Refining a nanobody against a DUF1330 domain-containing protein

The target, a DUF1330 domain-containing protein from Pseudomonadota: MSGYFIVRCEYFDEEEYRAYAKLAADAVKTFNGNFLVTGKGAQNQQESGCLPKTVVVKFNSYQDALSCYQSDLYKKALNFIEKSSDRDFVIVEGLD

The starting nanobody: EVQLVESGGGLVQAGESLRLSCAASGSTSGIQLMGWYRQPPGKQREGVAAITSKDGASYAESVKGRFAISKANAKNTVYLQMNSLRPEDTAVYYCKVRQGDVRYWGQGTQVTVSS

Structure prediction before any mutation:
Amino acid sequence: MSGYFIVRCEYFDEEEYRAYAKLAADAVKTFNGNFLVTGKGAQNQQESGCLPKTVVVKFNSYQDALSCYQSDLYKKALNFIEKSSDRDFVIVEGLD
Amino acid sequence: EVQLVESGGGLVQAGESLRLSCAASGSTSGIQLMGWYRQPPGKQREGVAAITSKDGASYAESVKGRFAISKANAKNTVYLQMNSLRPEDTAVYYCKVRQGDVRYWGQGTQVTVSS
């Protein structure tokens, strides 16, 4: 069964976000993740919530998604934005 | 639990200034982010400015150079100085804080800018 990062997010420091994004992309690639939504496209908020960016990443398995998030490289990436971001980050199992 | 008290909204003319305040009280230890959001008439709520615990400030592109966010750590208070106001800045302005995984919102204060 596939795994997904589903992330609603906001970043408040451009330099810290850039450092995070570089390492996060490397971790996603290492675990064979594929970005389906990057937050650069249109987003139309229908109900409550105000996080302006949405990221979706598909992994070949739910375990790959968990392993990517828990990897040393992803943890290092997260340290850059710990105090300059607001995120709802969930890892879910897909149907396929 | 954190309680937020907003003040400073009102009716002003284009080109004038306003200063919003948001005081946080209660269990305020560990607040990581404090910020301002706004909801223009008939539109969705959008971010305006935020300040981190390390004093890093961020701004929406539409307000850069006109608005300034600051905080008084000893008072757990965040301020939004709004200069050179325009009619498109008309909105209900909301204070938000993030404490760990929990978000608290103020009730909002109306800012109306007439031309």
């Amino acid at each position: 069964m596939s795994g997904y990062f589903i992330v609603r997010c906001e970043y408040f420091d451009e330099e810290e976000y850039r450092a995070y994004a570089k390492l996060a992309a490397d971790a996603v690639k290492t675990f064979n993740g594929n970005f389906l939504v990057t937050g650069k496209g249109a987003q139309n908020q229908q109900e409550s919530g105000c996080l302006p960016k949405t990221v979706v990443v598909k992994f070949n398995s739910y375990q790959d998604a968990l392993s990517c998030y828990q990897s040393d490289l992803y943890k290092k990436a997260l340290n850059f934005i710990e105090k300059s971001s607001d995120r709802d980050f969930v890892i879910v199992e897909g149907l396929d | 639990e954190v309680q937020l008290v907003e003040s400073g909204g009102g009716l002003v003319q284009a080109g004038e200034s306003l200063r919003l305040s948001c005081a946080a009280s209660g269990s305020t230890s560990g607040i990581q982010l404090m910020g301002w959001y706004r909801q223009p008439p008939g539109k969705q709520r959008e971010g305006v400015a935020a300040i981190t615990s390390k004093d890093g400030a961020s701004y929406a592109e539409s307000v850069k150079g006109r608005f300034a966010i600051s905080k008084a750590n000893a008072k757990n208070t965040v301020y939004l100085q709004m200069n050179s106001l325009r009619p498109e800045d008309t909105a209900v302005y909301y204070c938000k804080v993030r404490q760990g995984d929990v978000r608290y919102w103020g009730q909002g204060t109306q800012v109306t800018v007439s031309s």

The target site centres on an acidic strand carrying Asp86 and Asp88, with loop residues Phe12, Cys50 and Lys83 and helical segments nearby. The nanobody's CDR3 loop meets the strand, CDR1 and CDR2 gather around Phe12, and its framework touches Cys50. Numbering is sequential, not by an antibody scheme.

All structures and binding changes here are computed, not measured. Each step is compared with the reference, the best design so far, and replacements are always in the nanobody.

The first step changes Leu33 to Tyr and Ser53 to Glu. The leucine rests on target Phe12, while the serine grazes target Lys83. Predicted affinity holds steady, so the start remains the reference. Tyr33 adds a hydrogen bond to target Asp86 and Glu53 forms a salt bridge with Lys83, but these may only repay the cost of shedding water.

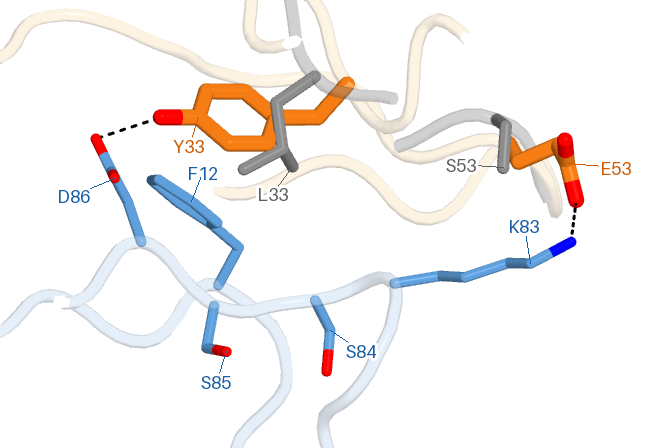
Leu33 to Tyr and Ser53 to Glu, with old side chains gray, new ones orange, and target residues including Phe12, Lys83 and Asp86 blue. In every panel, a dashed line is a polar contact in that particular model; the description keeps to bonds found in a majority of the models.

Next comes Arg103 to Leu in CDR3. The arginine forms salt bridges with target Asp86 and Asp88 and a hydrogen bond to the backbone of target Arg87. Predicted affinity falls. The variant has no reliable pose, but leucine cannot supply those polar interactions, which probably explains the loss.

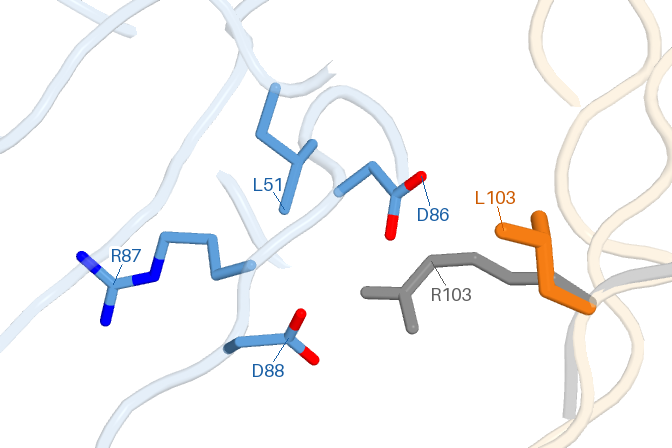
Arg103 to Leu, overlaid on the earlier pose, beside target Asp86, Arg87 and Asp88.

Arg103 to Tyr exchanges the same salt-bridging residue for an aromatic one. Again predicted affinity falls, and the placement is uncertain. A hydroxyl can donate a hydrogen bond, but it seems a poor substitute for a charged group.

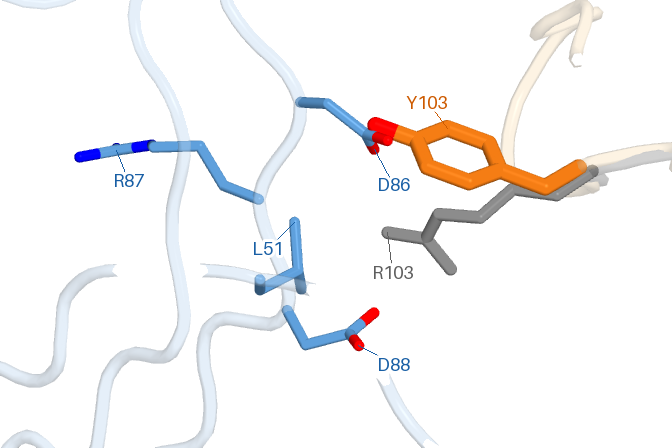
Arg103 to Tyr, overlaid on the earlier pose, near target Leu51, Asp86 and Asp88.

Arg98 to Glu alters another CDR3 residue, which pairs with target Asp86 and bonds to the backbone of target Ser85. The result is a fall in predicted affinity. No dependable structure emerges, though repulsion between glutamate and Asp86 is a likely cause.

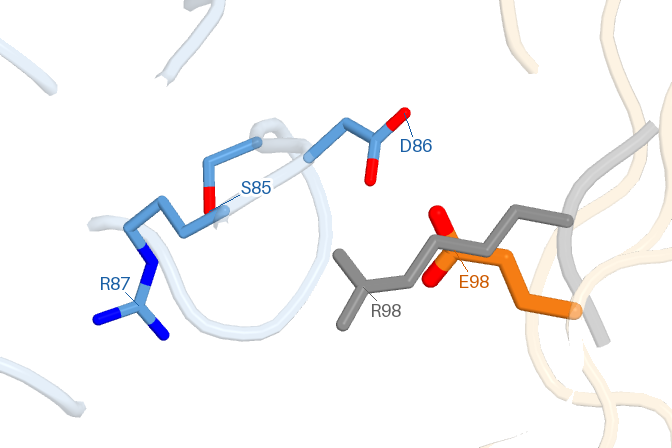
Arg98 to Glu beside target Ser85, Asp86 and Arg87.

The following step combines Gln32 to Ser in CDR1 with Lys54 to Arg in CDR2. The glutamine only brushes target Lys83, and the lysine has no lasting partner. Predicted affinity rises, and this design becomes the reference. Ser32 settles against Lys83, while Arg54 makes a salt bridge with Glu16 on a target helix. A closer fit, arginine's longer reach or both could be responsible.

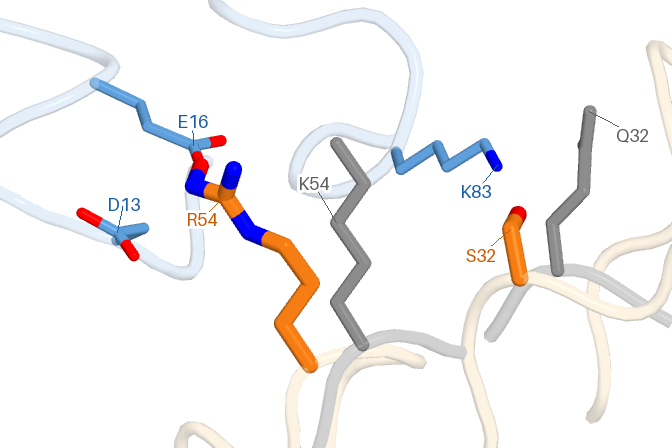
Gln32 to Ser and Lys54 to Arg with target Asp13, Glu16 and Lys83.

Ser32 to Glu puts an acid where serine touches target Lys83. Predicted affinity falls, despite the apparent charge match. The geometry is unresolved, but nearby target Glu82 may repel the newcomer.

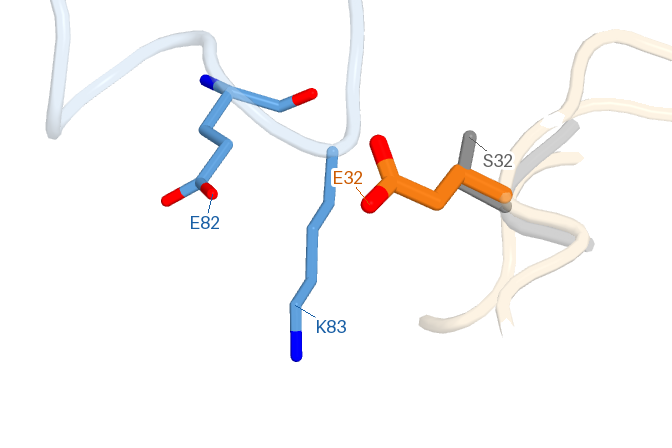
Ser32 to Glu near target Glu82 and Lys83.

Arg98 to Tyr replaces a side chain that still lies against target Asp86 and pairs with it. Predicted affinity falls sharply. With no trustworthy pose to inspect, the plausible explanation is that a bulky neutral ring does not suit this acidic spot.

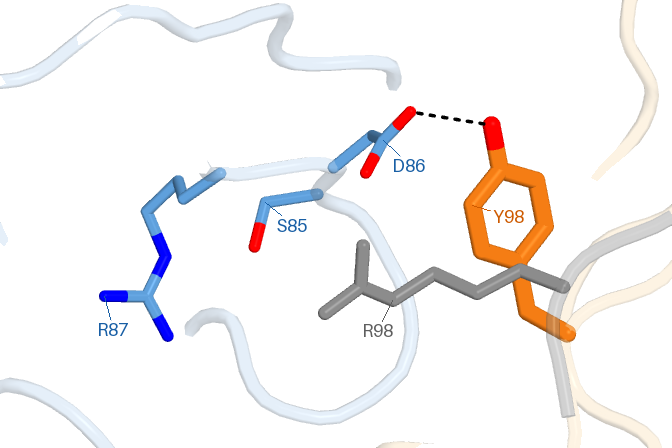
Arg98 to Tyr beside target Ser85, Asp86 and Arg87.

Ser32 to Asn modestly enlarges the residue touching target Lys83. Predicted affinity is essentially unchanged, and serine stays. Asparagine keeps the same contact, suggesting that either small, neutral polar residue can serve.

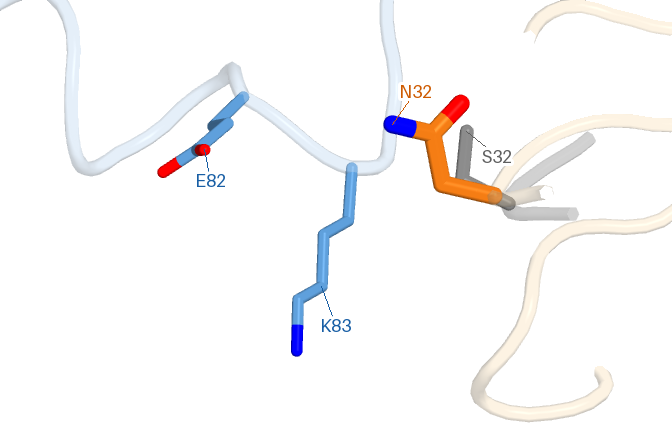
Ser32 to Asn near target Glu82 and Lys83.

In CDR2, Ser58 to Asn changes a residue that just skims target Phe12. Predicted affinity stays level, so the replacement is not kept. Asn58 lies against Phe12 and hydrogen-bonds to its backbone, and the contacts do not explain why this brings no gain.

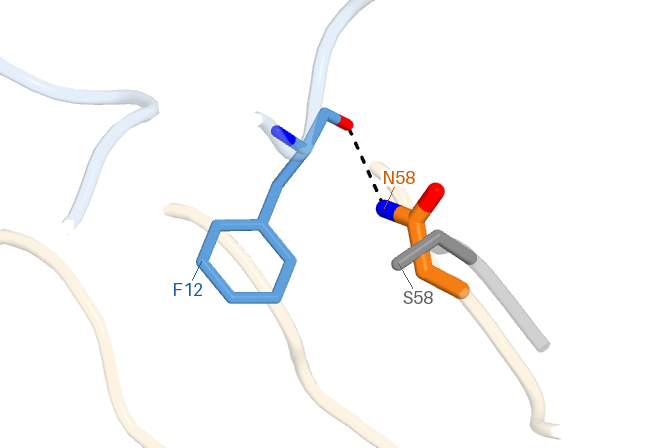
Ser58 to Asn beside target Phe12.

Lys96 to Arg preserves the charge of a CDR3 residue that forms a salt bridge with target Asp86. A large fall in predicted affinity follows, and the variant cannot be placed with confidence. Charge alone appears insufficient here, perhaps because arginine's broad tip does not fit where lysine's compact amine does.

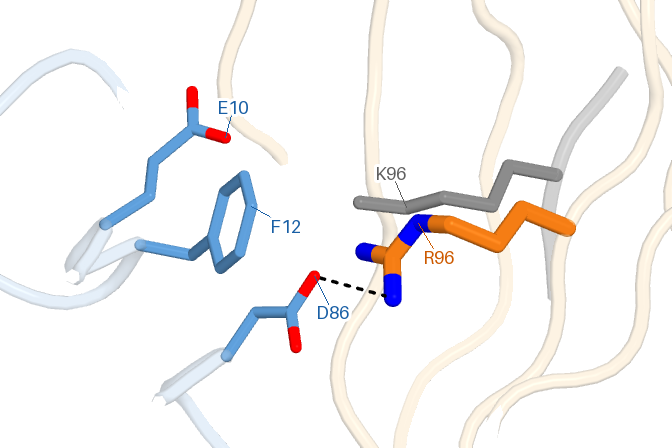
Lys96 to Arg among target Glu10, Phe12 and Asp86.

Arg103 to Tyr returns, now in the reference carrying Ser32 and Arg54, where Arg103 still bridges target Asp86 and Asp88. Predicted affinity falls steeply. The pose is again uncertain, but the replacements in the other loops apparently cannot make up for losing those salt bridges.

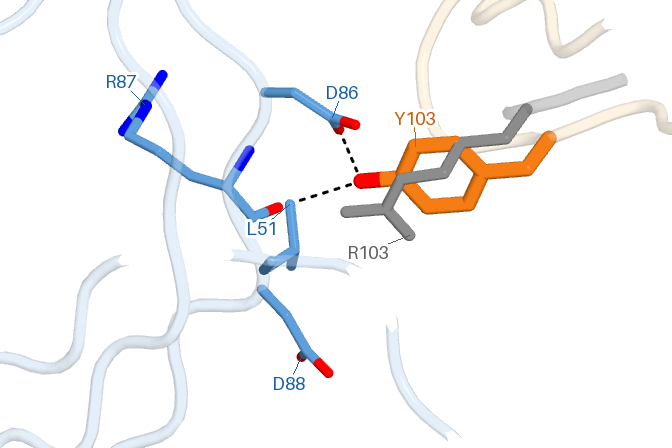
Arg103 to Tyr with target Leu51, Asp86, Arg87 and Asp88.

Ser32 to Glu and Arg54 to Asp together alter the partners of target Lys83 and Glu16. Predicted affinity falls a long way, with no reliable structure. Asp54 would probably turn attraction to Glu16 into repulsion, although Glu32 is unfavorable alone and may share the blame.

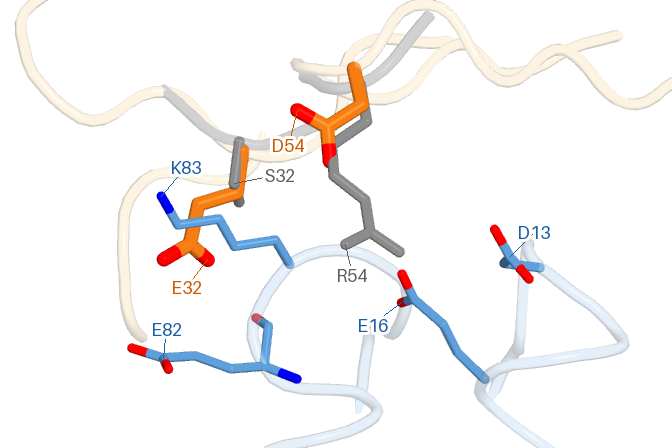
Ser32 to Glu and Arg54 to Asp, overlaid on the earlier pose, with target Asp13, Glu16, Glu82 and Lys83.

Arg98 to Asp places a short acid at a position paired with target Asp86. This brings a large fall in predicted affinity. Its contacts cannot be established, but like glutamate and tyrosine it removes a positive charge that the strand seems to favor.

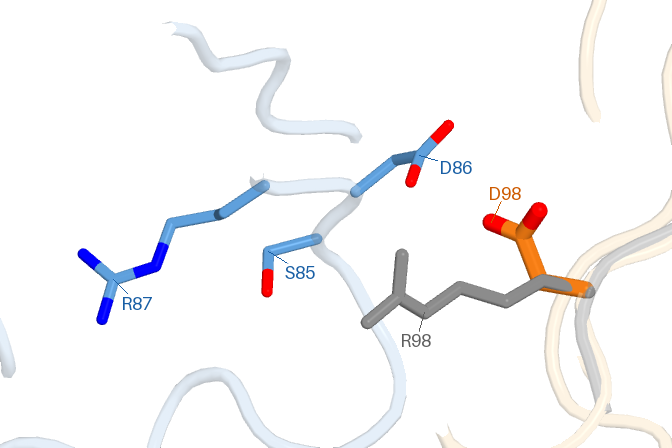
Arg98 to Asp, overlaid on the earlier pose, beside target Ser85, Asp86 and Arg87.

The next step joins Arg54 to Lys with Lys96 to Asn, changing the salt-bridge partners of target Glu16 and Asp86, respectively. Predicted affinity falls heavily, and the binding geometry is unclear. Asparagine lacks the charge to pair with Asp86, and Lys54 had no stable contact in the starting design, so both may contribute.

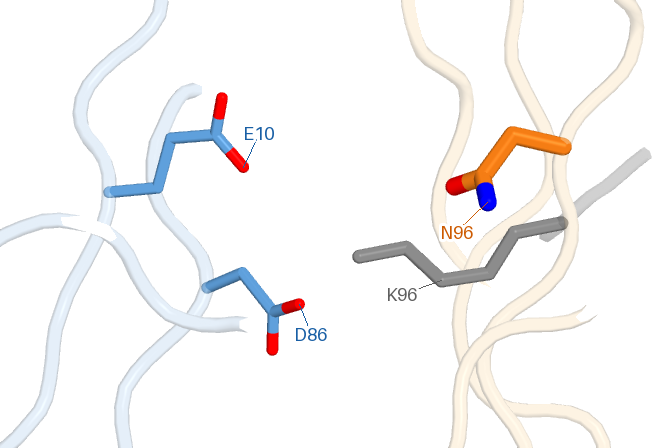
Lys96 to Asn near target Glu10 and Asp86.

Thr52 to Gln accompanies Arg103 to Lys. The CDR2 threonine rests against target Ser84, while the arginine spans target Asp86 and Asp88. Predicted affinity falls markedly, without a convincing pose. Lysine may bridge the acids less well, or glutamine may crowd the target loop, and this step cannot separate the two.

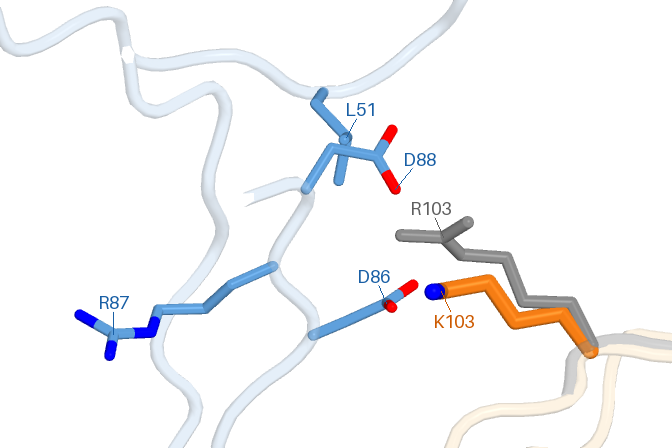
Arg103 to Lys, overlaid on the earlier pose, beside target Asp86, Arg87 and Asp88.

Asp101 to Trp changes a CDR3 residue with no consistent target contact. Predicted affinity rises strongly, giving a new reference. Trp101 lies against Leu78, Ile81 and Glu82 on a target helix. Elsewhere, nanobody Thr52 shifts from target Ser84 to Phe12, nanobody Tyr37 loses its hydrogen bond to target Glu10, and nanobody Arg98 keeps its salt bridge with target Asp86 but loses the close packing. Burying the large ring against nonpolar side chains probably outweighs these losses, and removing an acid near Glu82 may also help.

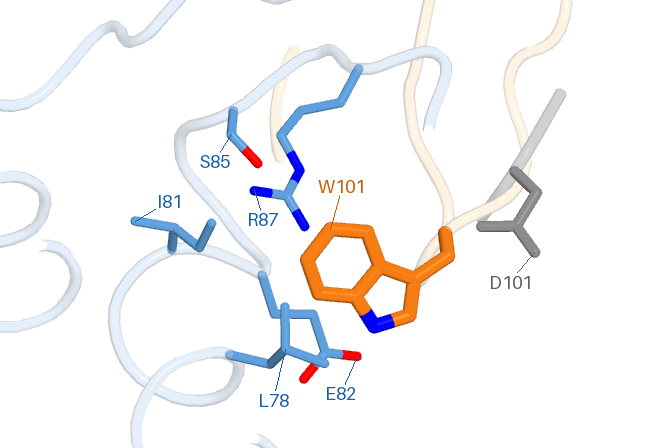
Asp101 to Trp with target Leu78, Ile81 and Glu82.

In CDR1, Ser32 to Lys comes with Leu33 to Ile. The serine touches target Lys83, and the leucine now touches target Phe12 and Ser85. Predicted affinity falls sharply. Yet both positions keep those partners, with Lys32 adding a salt bridge to target Glu82 and Ile33 reaching target Lys83 and Ser84. The framework also gains hydrogen bonds, while nanobody Thr52 leaves Phe12 and nanobody Arg103 loses its bond to the backbone of target Arg87. The contacts do not readily explain so large a fall, a reminder that a busier interface need not be a better one.

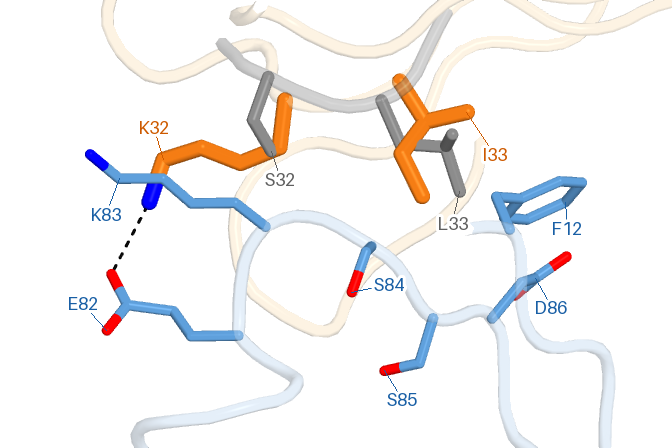
Ser32 to Lys and Leu33 to Ile with target Phe12 and Glu82 through Asp86.

Arg98 to Lys, made in the reference carrying Trp101, shortens a side chain paired with target Asp86 while keeping its charge. Predicted affinity rises, and the replacement is kept. Lys98 hydrogen-bonds to the backbone of target Ser85 instead of forming the salt bridge. Taken with the glutamate, tyrosine and aspartate results, this suggests that positive charge near the strand matters more than direct pairing with Asp86.

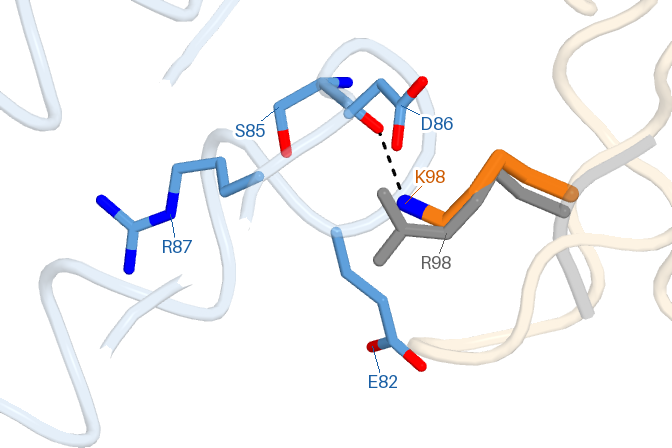
Arg98 to Lys among target Glu82, Ser85, Asp86 and Arg87.

The best design overall carries Gln32 to Ser, Lys54 to Arg, Arg98 to Lys and Asp101 to Trp. Its predicted affinity is far above that of the start, and its interface is modelled with moderate confidence.

Its sequence: EVQLVESGGGLVQAGESLRLSCAASGSTSGISLMGWYRQPPGKQREGVAAITSRDGASYAESVKGRFAISKANAKNTVYLQMNSLRPEDTAVYYCKVKQGWVRYWGQGTQVTVSS

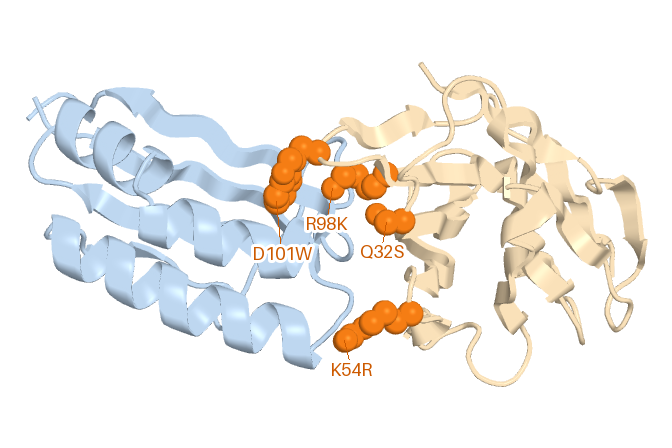
The final complex, with the target pale blue, the nanobody pale orange and side chains that differ from the start as orange spheres.

Against this target, the predictions favor a positively charged CDR3 along the acidic strand, with a particular side chain at each position: Lys96 for target Asp86, Lys98 for the backbone of target Ser85, and Arg103 for target Asp86 and Asp88. They also favor tryptophan at nanobody position 101, covering target Leu78 and Ile81. Around this core, nanobody Leu33, Ala50 and Thr52 enclose target Phe12, a small neutral residue at 32 meets target Lys83, and Arg54 reaches target Glu16, though the gain from these last two is seen only jointly.

The predictions argue against acids at nanobody positions 32 and 98, and probably 54, against the neutral residues tried at 98 and 103, and against arginine at 96. Lysine and arginine should not be assumed interchangeable here, and extra polar contacts alone are no promise of higher predicted affinity.